# Designing a nanobody against a Vibrio DUF1330 protein

The target is a DUF1330 domain-containing protein from Vibrio aestuarianus: MYEFLVGLEVSNDEVYSDYRSAMKPILKSFGGSFGFDFVVSEVLLSEVDDPINRVFTIRFPSQTAAEAFFSDSEYLKIKAQYFDASVSHTTIISSYEKAT

The starting binder is a 124-residue nanobody: QVQLVESGGSLVQPGGSLRLSCAASGRISDIKAMGWFRQAPGKEREFVAAIRIIINNVNYADSAKGRFTLSRDNTKNTVYLQMNSLKPDDTAVYYCAASLNARRVRDEENYDYWGQGTQVTVSS

Here is the predicted structure of the unmutated complex.
């Protein structure tokens, strides 16, 4: 499996919740899933200046499956409608191969 | 091992538009991020825009937001920077860069490969 550890600045919780609801069926169709998902109370140390108030892991069967999901035309419509309106910063904390 | 070739730099009037291209060749399968930096005369090189390729996530410098659009073609080995509403302050050499990781895409130290640059001049 290929996994991303992601930090976000979510600027609109309601619109971001709509994003998660709309994208989950498509994510599942590419074999993807979430692992951990946290609201951040306080950032004590960060390598980047961008704010982070949400941290999660998202995983796929392979890097190729991840790329296919993030370039999927139906996903891109959902991203444009909800994600882009509700997330002001995205940070990739790490990405890695994960044994299942 | 990766070569980057920029094109599209030109002289344009204030308020004009220009599209820069960066073609990547060589061992491009390992590239995780691509972006644009610029250097004006007498200034430090600064971040303009970058894309994290796998997650299709685009980041812009504040000076570029709303005016510049970074895109990638279907082949994944060419990125474009569409620059609209150009100002004299946008005059610089624009460099394409590529990184083997997708972490600190705003930091020039994160980038492993660089093009030779293309000159953009905005003047009446």
């Amino acid at each position: 499996m290929y996994e991303f550890l992601v930090g976000l600045e979510v600027s609109n919780d309601e619109v971001y919740s709509d994003y998660r609801s709309a994208m989950k069926p498509i994510l599942k169709s590419f074999g993807g899933s979430f692992g951990f998902d946290f609201v951040v109370s306080e950032v004590l140390l960060s390598e980047v200046d961008d704010p982070i108030n949400r941290v999660f892991t998202i995983r796929f069967p392979s890097q190729t499956a991840a790329e296919a999901f993030f370039s999927d035309s139906e996903y891109l419509k959902i991203k444009a409608q909800y994600f882009d309106a509700s997330v002001s910063h995205t940070t990739i904390i790490s990405s890695y191969e994960k044994a299942t | 091992q990766v070569q980057l070739v920029e094109s599209g730099g030109s002289l344009v009037q204030p308020g004009g538009s220009l599209r820069l291209s960066c073609a990547a060749s060589g061992r491009i399968s390992d590239i995780k991020a691509m972006g644009w930096f610029r250097q004006a005369p007498g200034k430090e090189r600064e971040f303009v825009a970058a894309i994290r390729i796998i997650i299709n996530n685009v980041n812009y410098a504040d000076s570029a937001k709303g005016r510049f659009t970074l895109s990638r073609d279907n082949t994944k080995n060419t990125v474009y920077l569409q620059m609209n509403s150009l100002k004299p302050d946008d005059t610089a050499v624009y460099y394409c860069a590529a990184s083997l990781n997708a972490r600190r895409v705003r930091d020039e130290e994160n980038y492993d490969y660089w093009g030779q640059g293309t000159q953009v001049t905005v003047s009446s």

The target's site includes a strand running from Ser88 to Ser95, hydrophobic side chains such as Phe4, Phe70 and Phe83, and an acidic loop bearing Glu47 and Asp50. Initially, the binder's CDR2 lies against the strand, Phe4 and Phe70, while CDR3 reaches Asp50.

Numbering is sequential along each chain and follows no antibody scheme. All structures and outcomes here are computed predictions, untested by experiment. Each candidate is made from the incumbent, the best design so far.

## 1. K32R, I53V and I55P

Relative to the starting design, these mutations greatly weaken the predicted association. Beforehand, binder Lys32 hydrogen-bonds to target Gln63, Ile53 grazes Glu67, and Ile55 nestles against Phe4, Phe70 and Ile92. The candidate cannot be placed reliably, so its contacts are unknown. Proline may distort CDR2, but its effect is not isolated. The starting design stays.

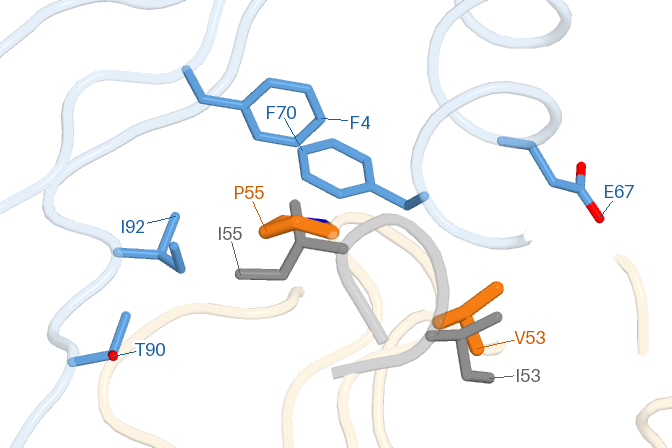
I55P and I53V, with old side chains gray and new ones orange, near target Phe4, Glu67, Phe70 and Ile92 in blue. Only one of the repeated predictions is pictured each time, with dashes for its possible hydrogen bonds; the text counts only contacts that most of the models share.

## 2. R52Y and R106K

Should these mutations be made, recognition of the target is expected to improve. In CDR2, Tyr52 keeps arginine's hydrogen bond to the target's Thr90 backbone, adds one to the Ile92 backbone, and extends its packing from Ile92 to Thr90 and Thr91. A flat ring with a hydroxyl plausibly suits this exposed strand. In CDR3, Lys106 preserves the salt bridge to target Asp50 and also rests against Asp50 and His89. Both mutations are carried forward.

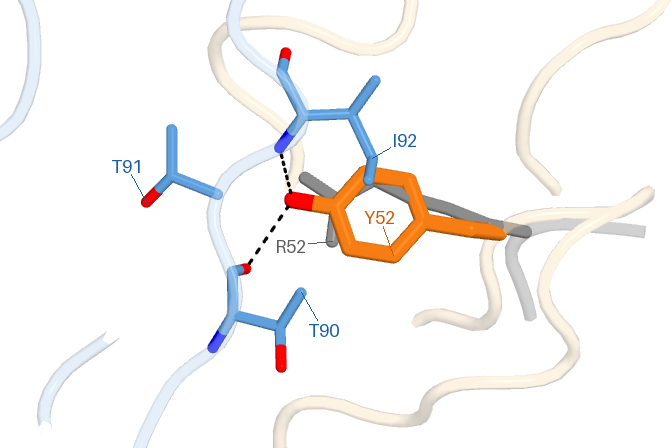
R52Y beside target Thr90, Thr91 and Ile92.

## 3. N59D and K106H

Should the binder carry this pair, its predicted affinity falls sharply. In CDR2, Asp59 retains asparagine's hydrogen bond to target His89 but loses the packing there and the bond to the Thr90 backbone. Binder His106, shorter than lysine and mostly uncharged, forfeits the Asp50 salt bridge. Either mutation could be responsible, and neither is kept.

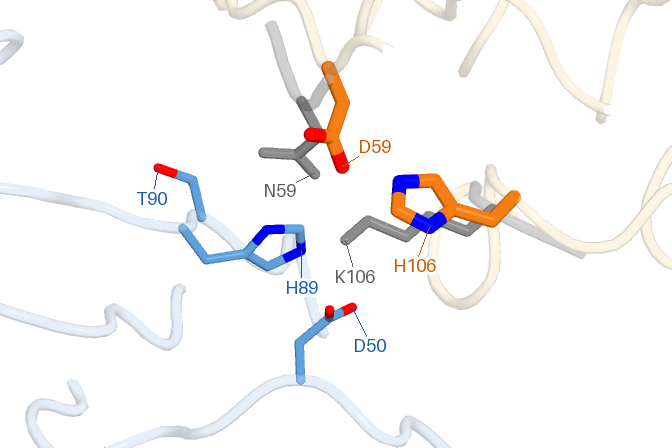
N59D and K106H with target Asp50, His89 and Thr90.

## 4. S29D, I53L and A102T

With these installed, the nanobody is predicted to be a superior binder. In CDR3, Ala102 only brushes target Ile92, whereas Thr102 packs against it and hydrogen-bonds to its backbone. Binder positions 29 and 53 make no steady contact before or after, so threonine is the likeliest contributor, though this candidate cannot establish that. All three enter the incumbent.

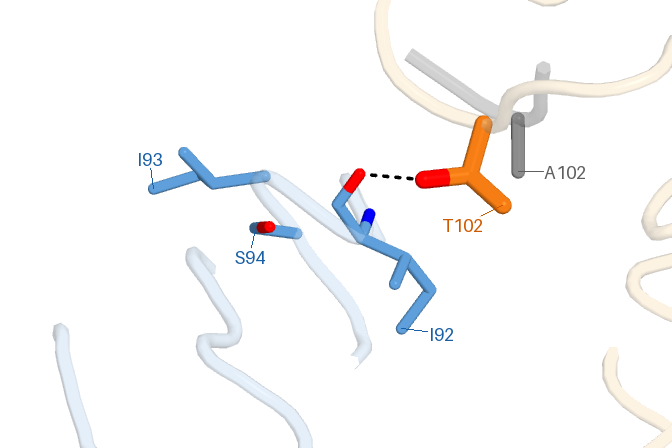
A102T alongside target Ile92, Ile93 and Ser94.

## 5. N59L

Relative to the incumbent, N59L leaves the modelled association about the same. Leucine still leans on target His89 but gives up asparagine's hydrogen bonds to His89 and the Thr90 backbone. Those bonds may bring little net benefit, since polar groups must shed water to form them. Asn59 stays.

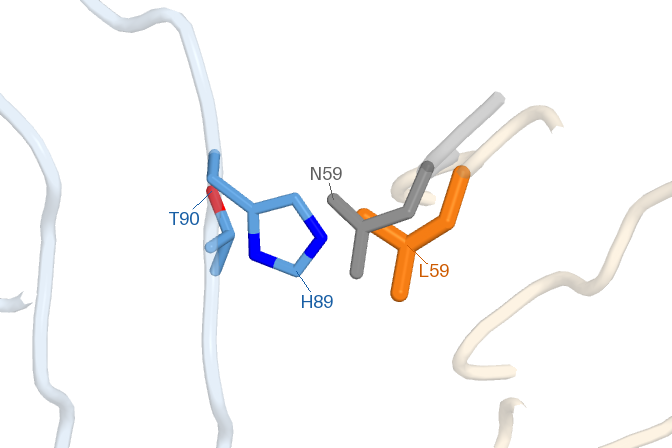
N59L next to target His89 and Thr90.

## 6. K106R

Should this reversion be made, predicted recognition deteriorates. Arginine keeps the salt bridge to target Asp50 but loses lysine's packing on His89, and binder Asn59 also loses hold of that histidine. Positive charge alone seems insufficient, perhaps because the broader guanidinium group fits less well. Lys106 is retained.

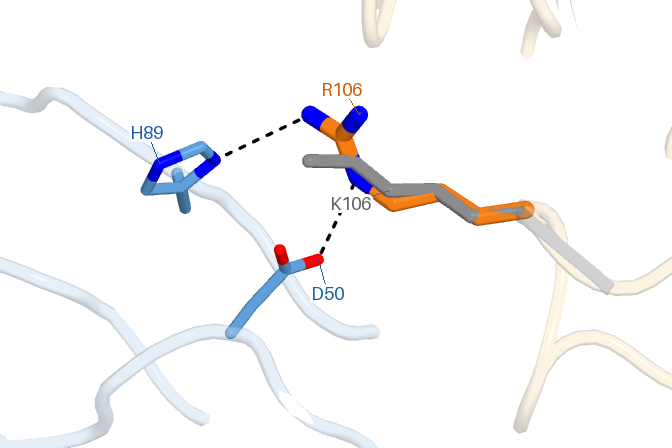
K106R with target Asp50 and His89.

## 7. Y52I, I55T and R104Y

Should the binder carry these mutations, its computed affinity drops steeply. Binder Ile52 touches target Ile92 but lacks tyrosine's bonds to the strand backbone. The smaller, more polar Thr55 keeps target Phe70 while losing Phe4 and Ile92. In CDR3, Tyr104 bonds to target Glu47 and packs against Glu47 and Val48, which arginine hardly reaches. The CDR2 losses apparently outweigh that gain, and the incumbent stands.

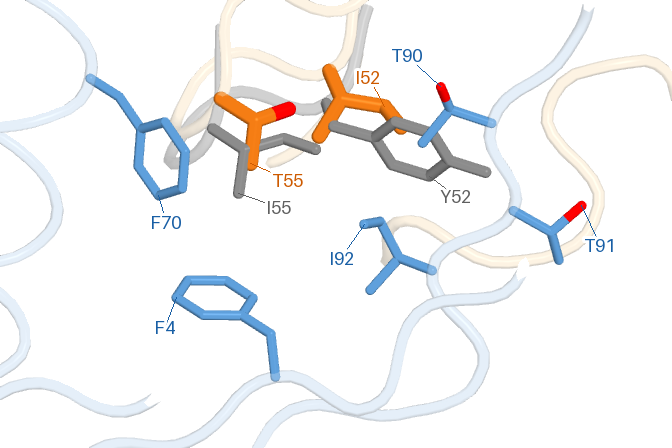
I55T and Y52I among target Phe4, Phe70, Thr90, Thr91 and Ile92.

## 8. K106F

With K106F installed, the nanobody is expected to be an inferior binder. Phenylalanine cannot form lysine's salt bridge to target Asp50, and contact with His89 disappears too. Binder Arg103 also loses its salt bridge to Glu47. A nonpolar ring seems ill suited to this acidic loop, and it is discarded.

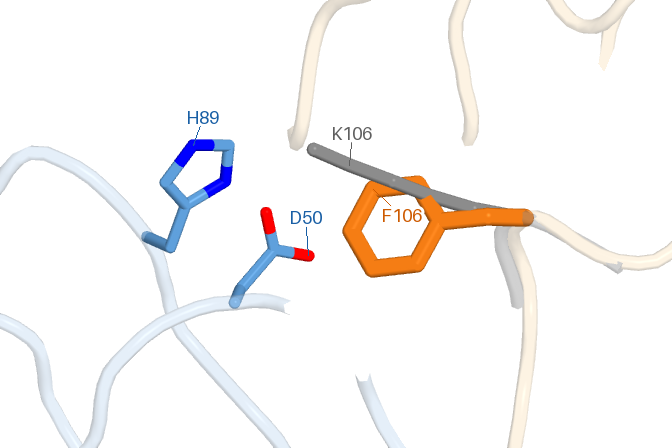
K106F near target Asp50 and His89.

## 9. T102A and K106R

Relative to the incumbent, these reversions greatly weaken the predicted association. Binder Ala102 loses threonine's backbone bond and close packing at target Ile92, while Arg106 again holds Asp50 without His89. The decline exceeds that of K106R alone on the same incumbent, which supports a contribution from Thr102. Neither reversion is kept.

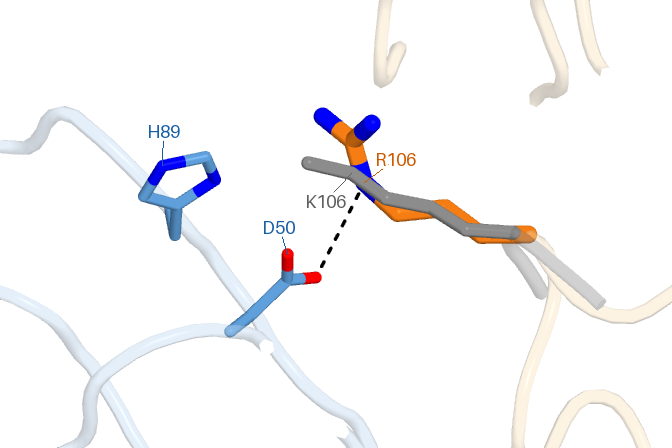
K106R beside target Asp50 and His89.

## 10. I54L and R103Y

Should these mutations be made, recognition is expected to deteriorate. In CDR2, Leu54 keeps isoleucine's contacts with target Phe4, Gln63 and Glu67 but misses Tyr2. In CDR3, Tyr103 merely rests on target Glu47, whereas arginine forms a salt bridge there and both packs against Ile93 and bonds to its backbone. Altered shape and lost charge may each matter. The incumbent remains.

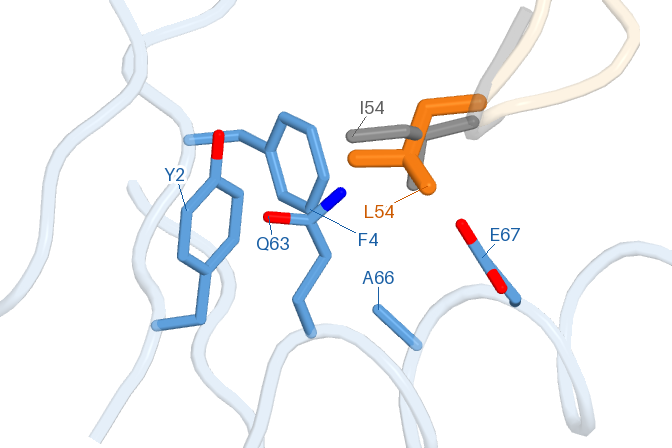
I54L amid target Tyr2, Phe4, Gln63, Ala66 and Glu67.

## 11. N56E

Should the binder carry N56E, its predicted affinity falls. In CDR2, Asn56 skims target Phe70, Leu76 and Lys79. Glutamate only grazes Lys79, forming no salt bridge despite the opposite charges. Such faint contacts do not explain the decline. Asn56 stays.

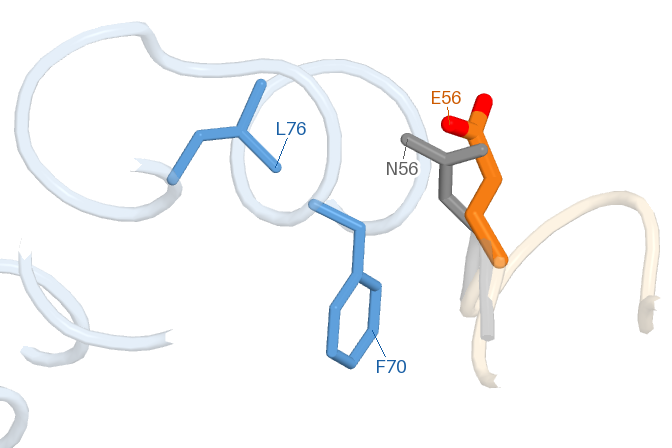
N56E near target Phe70 and Leu76.

## 12. N57T

With N57T installed, the nanobody is modelled as a superior binder. Both side chains pack from CDR2 against target Phe83 and Thr90, and threonine actually loses asparagine's hydrogen bond to Thr90. Its compact, branched shape may fit better, although the contacts show no clear cause. Thr57 joins the incumbent.

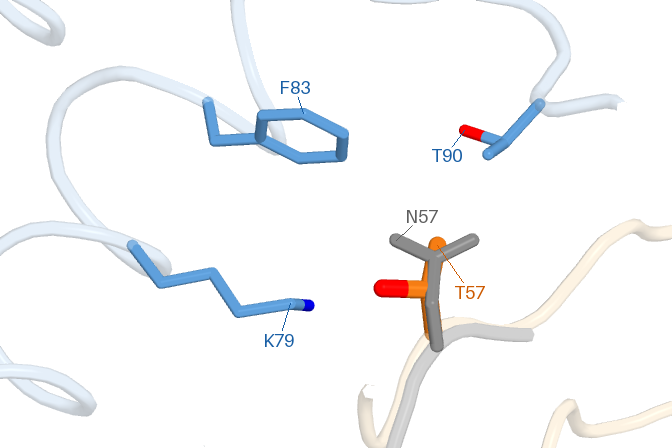
N57T with target Lys79, Phe83 and Thr90.

## 13. A33V and E109G

Relative to the incumbent, this pair strengthens the predicted association. Neither position 33 in CDR1 nor position 109 in CDR3 steadily touches the target, before or after. An indirect effect on loop shape is possible, but the contacts offer no explanation. Both are carried forward.

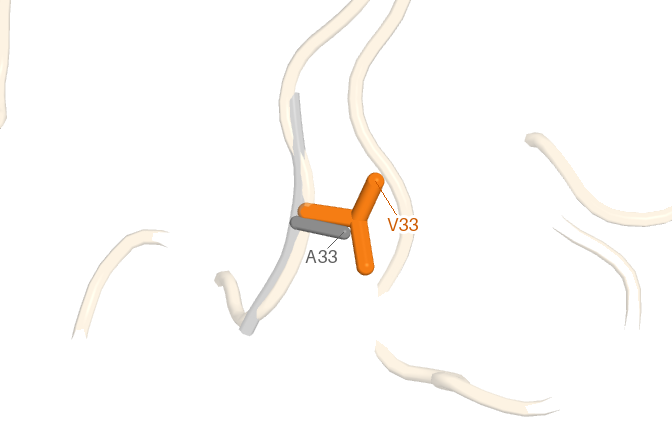
A33V, with no target residue close enough to be drawn.

## 14. Y52F, R104L and K106R

Should these mutations be made, computed recognition deteriorates severely. Lacking the hydroxyl, binder Phe52 still packs against target Thr90 and Ile92 but loses the bonds to their backbones and the Thr91 contact. Binder Leu104 touches Glu47 as arginine does, and Arg106 keeps Asp50 while trading His89 packing for a hydrogen bond. The hydroxyl probably matters, but K106R is unfavorable by itself and may share the blame. None is adopted.

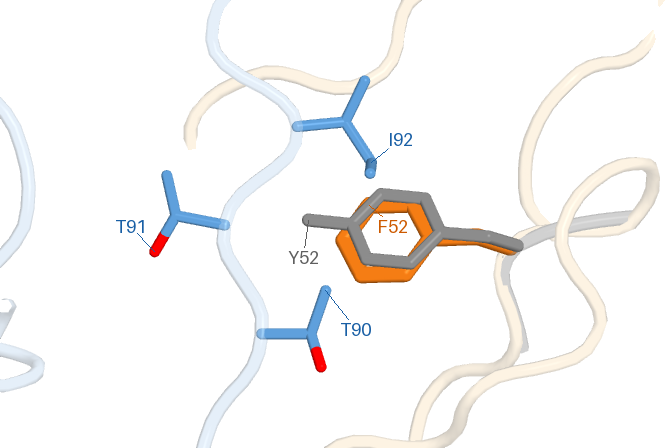
Y52F against target Thr90, Thr91 and Ile92.

## 15. T102V and R104Q

Should the binder carry this pair, its affinity is predicted to fall. Binder Val102, similar in shape to threonine, packs against target Ile92 and Ser94 but loses the Ile92 backbone bond. Neighboring Arg103 loses its bond to the Ile93 backbone, while Gln104 preserves arginine's Glu47 contact. The missing hydroxyl is the likelier cause, though it is not isolated. The incumbent holds.

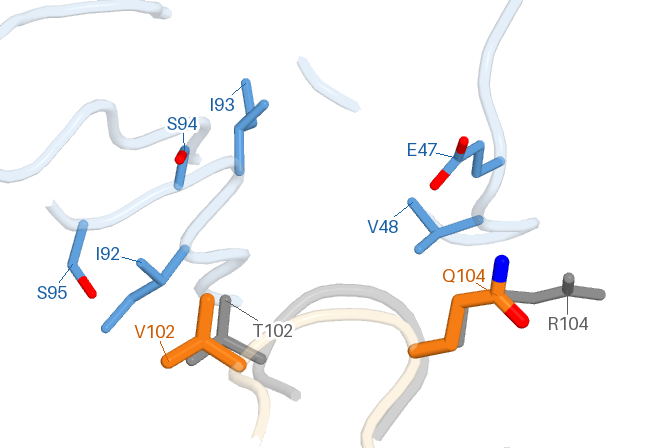
T102V and R104Q with target Glu47, Val48 and Ile92 through Ser95.

## 16. Y52R, N56Y and R104Y

With these installed, the nanobody is predicted to be a far inferior binder. In the incumbent, Tyr52 grips the target strand, the Asn56 backbone bonds to target Lys79, and Arg104 rests on Glu47. No dependable arrangement emerges for the candidate, so blaming the loss of Tyr52 is only a conjecture. The mutations are dropped.

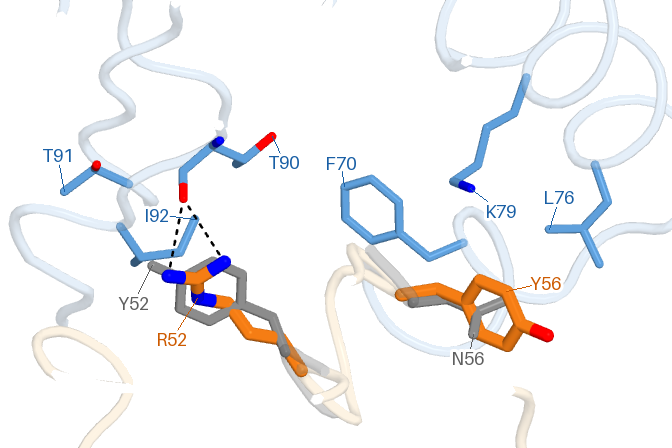
Y52R and N56Y with target Phe70, Leu76, Lys79 and Thr90 through Ile92.

## What this target wants from a binder

The best design comes from candidate 13 and is predicted to bind far better than the start. It carries S29D, A33V, R52Y, I53L, N57T, A102T, R106K and E109G.

Its sequence is: QVQLVESGGSLVQPGGSLRLSCAASGRIDDIKVMGWFRQAPGKEREFVAAIYLIINTVNYADSAKGRFTLSRDNTKNTVYLQMNSLKPDDTAVYYCAASLNTRRVKDEGNYDYWGQGTQVTVSS

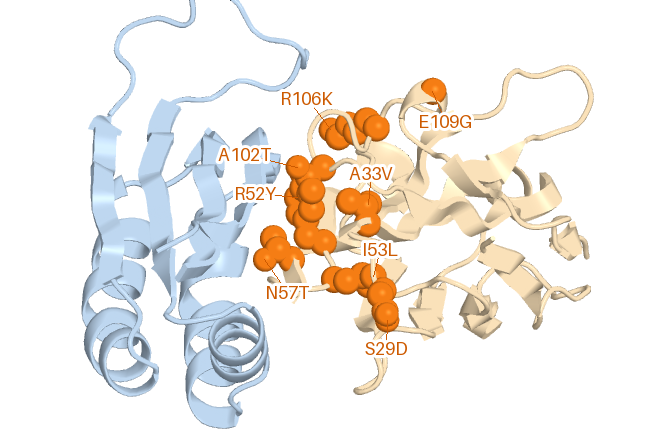
The final complex, with the target pale blue, the binder pale orange and side chains that differ from the start as orange spheres.

The predictions favor side chains that both pack against the target's Thr90 to Ile93 stretch and hydrogen-bond to its backbone, notably the hydroxyl-bearing Tyr52 and Thr102. Hydrophobic Ile54 and Ile55 in the binder cover the patch around target Phe4 and Phe70, and compact Thr57 is preferred to asparagine beside target Phe83. At the acidic loop, binder Arg103 pairs with Glu47 and Lys106 with Asp50. Lysine, which also packs against target His89, outperforms both arginine and phenylalanine, while binder position 59 tolerates leucine.

The predictions argue against replacing Lys106 or placing glutamate at binder position 56. Less directly, because the mutations come in groups, they discourage removing the hydroxyls at 52 and 102, putting proline or threonine at 55, and combining leucine at 54 with tyrosine at 103.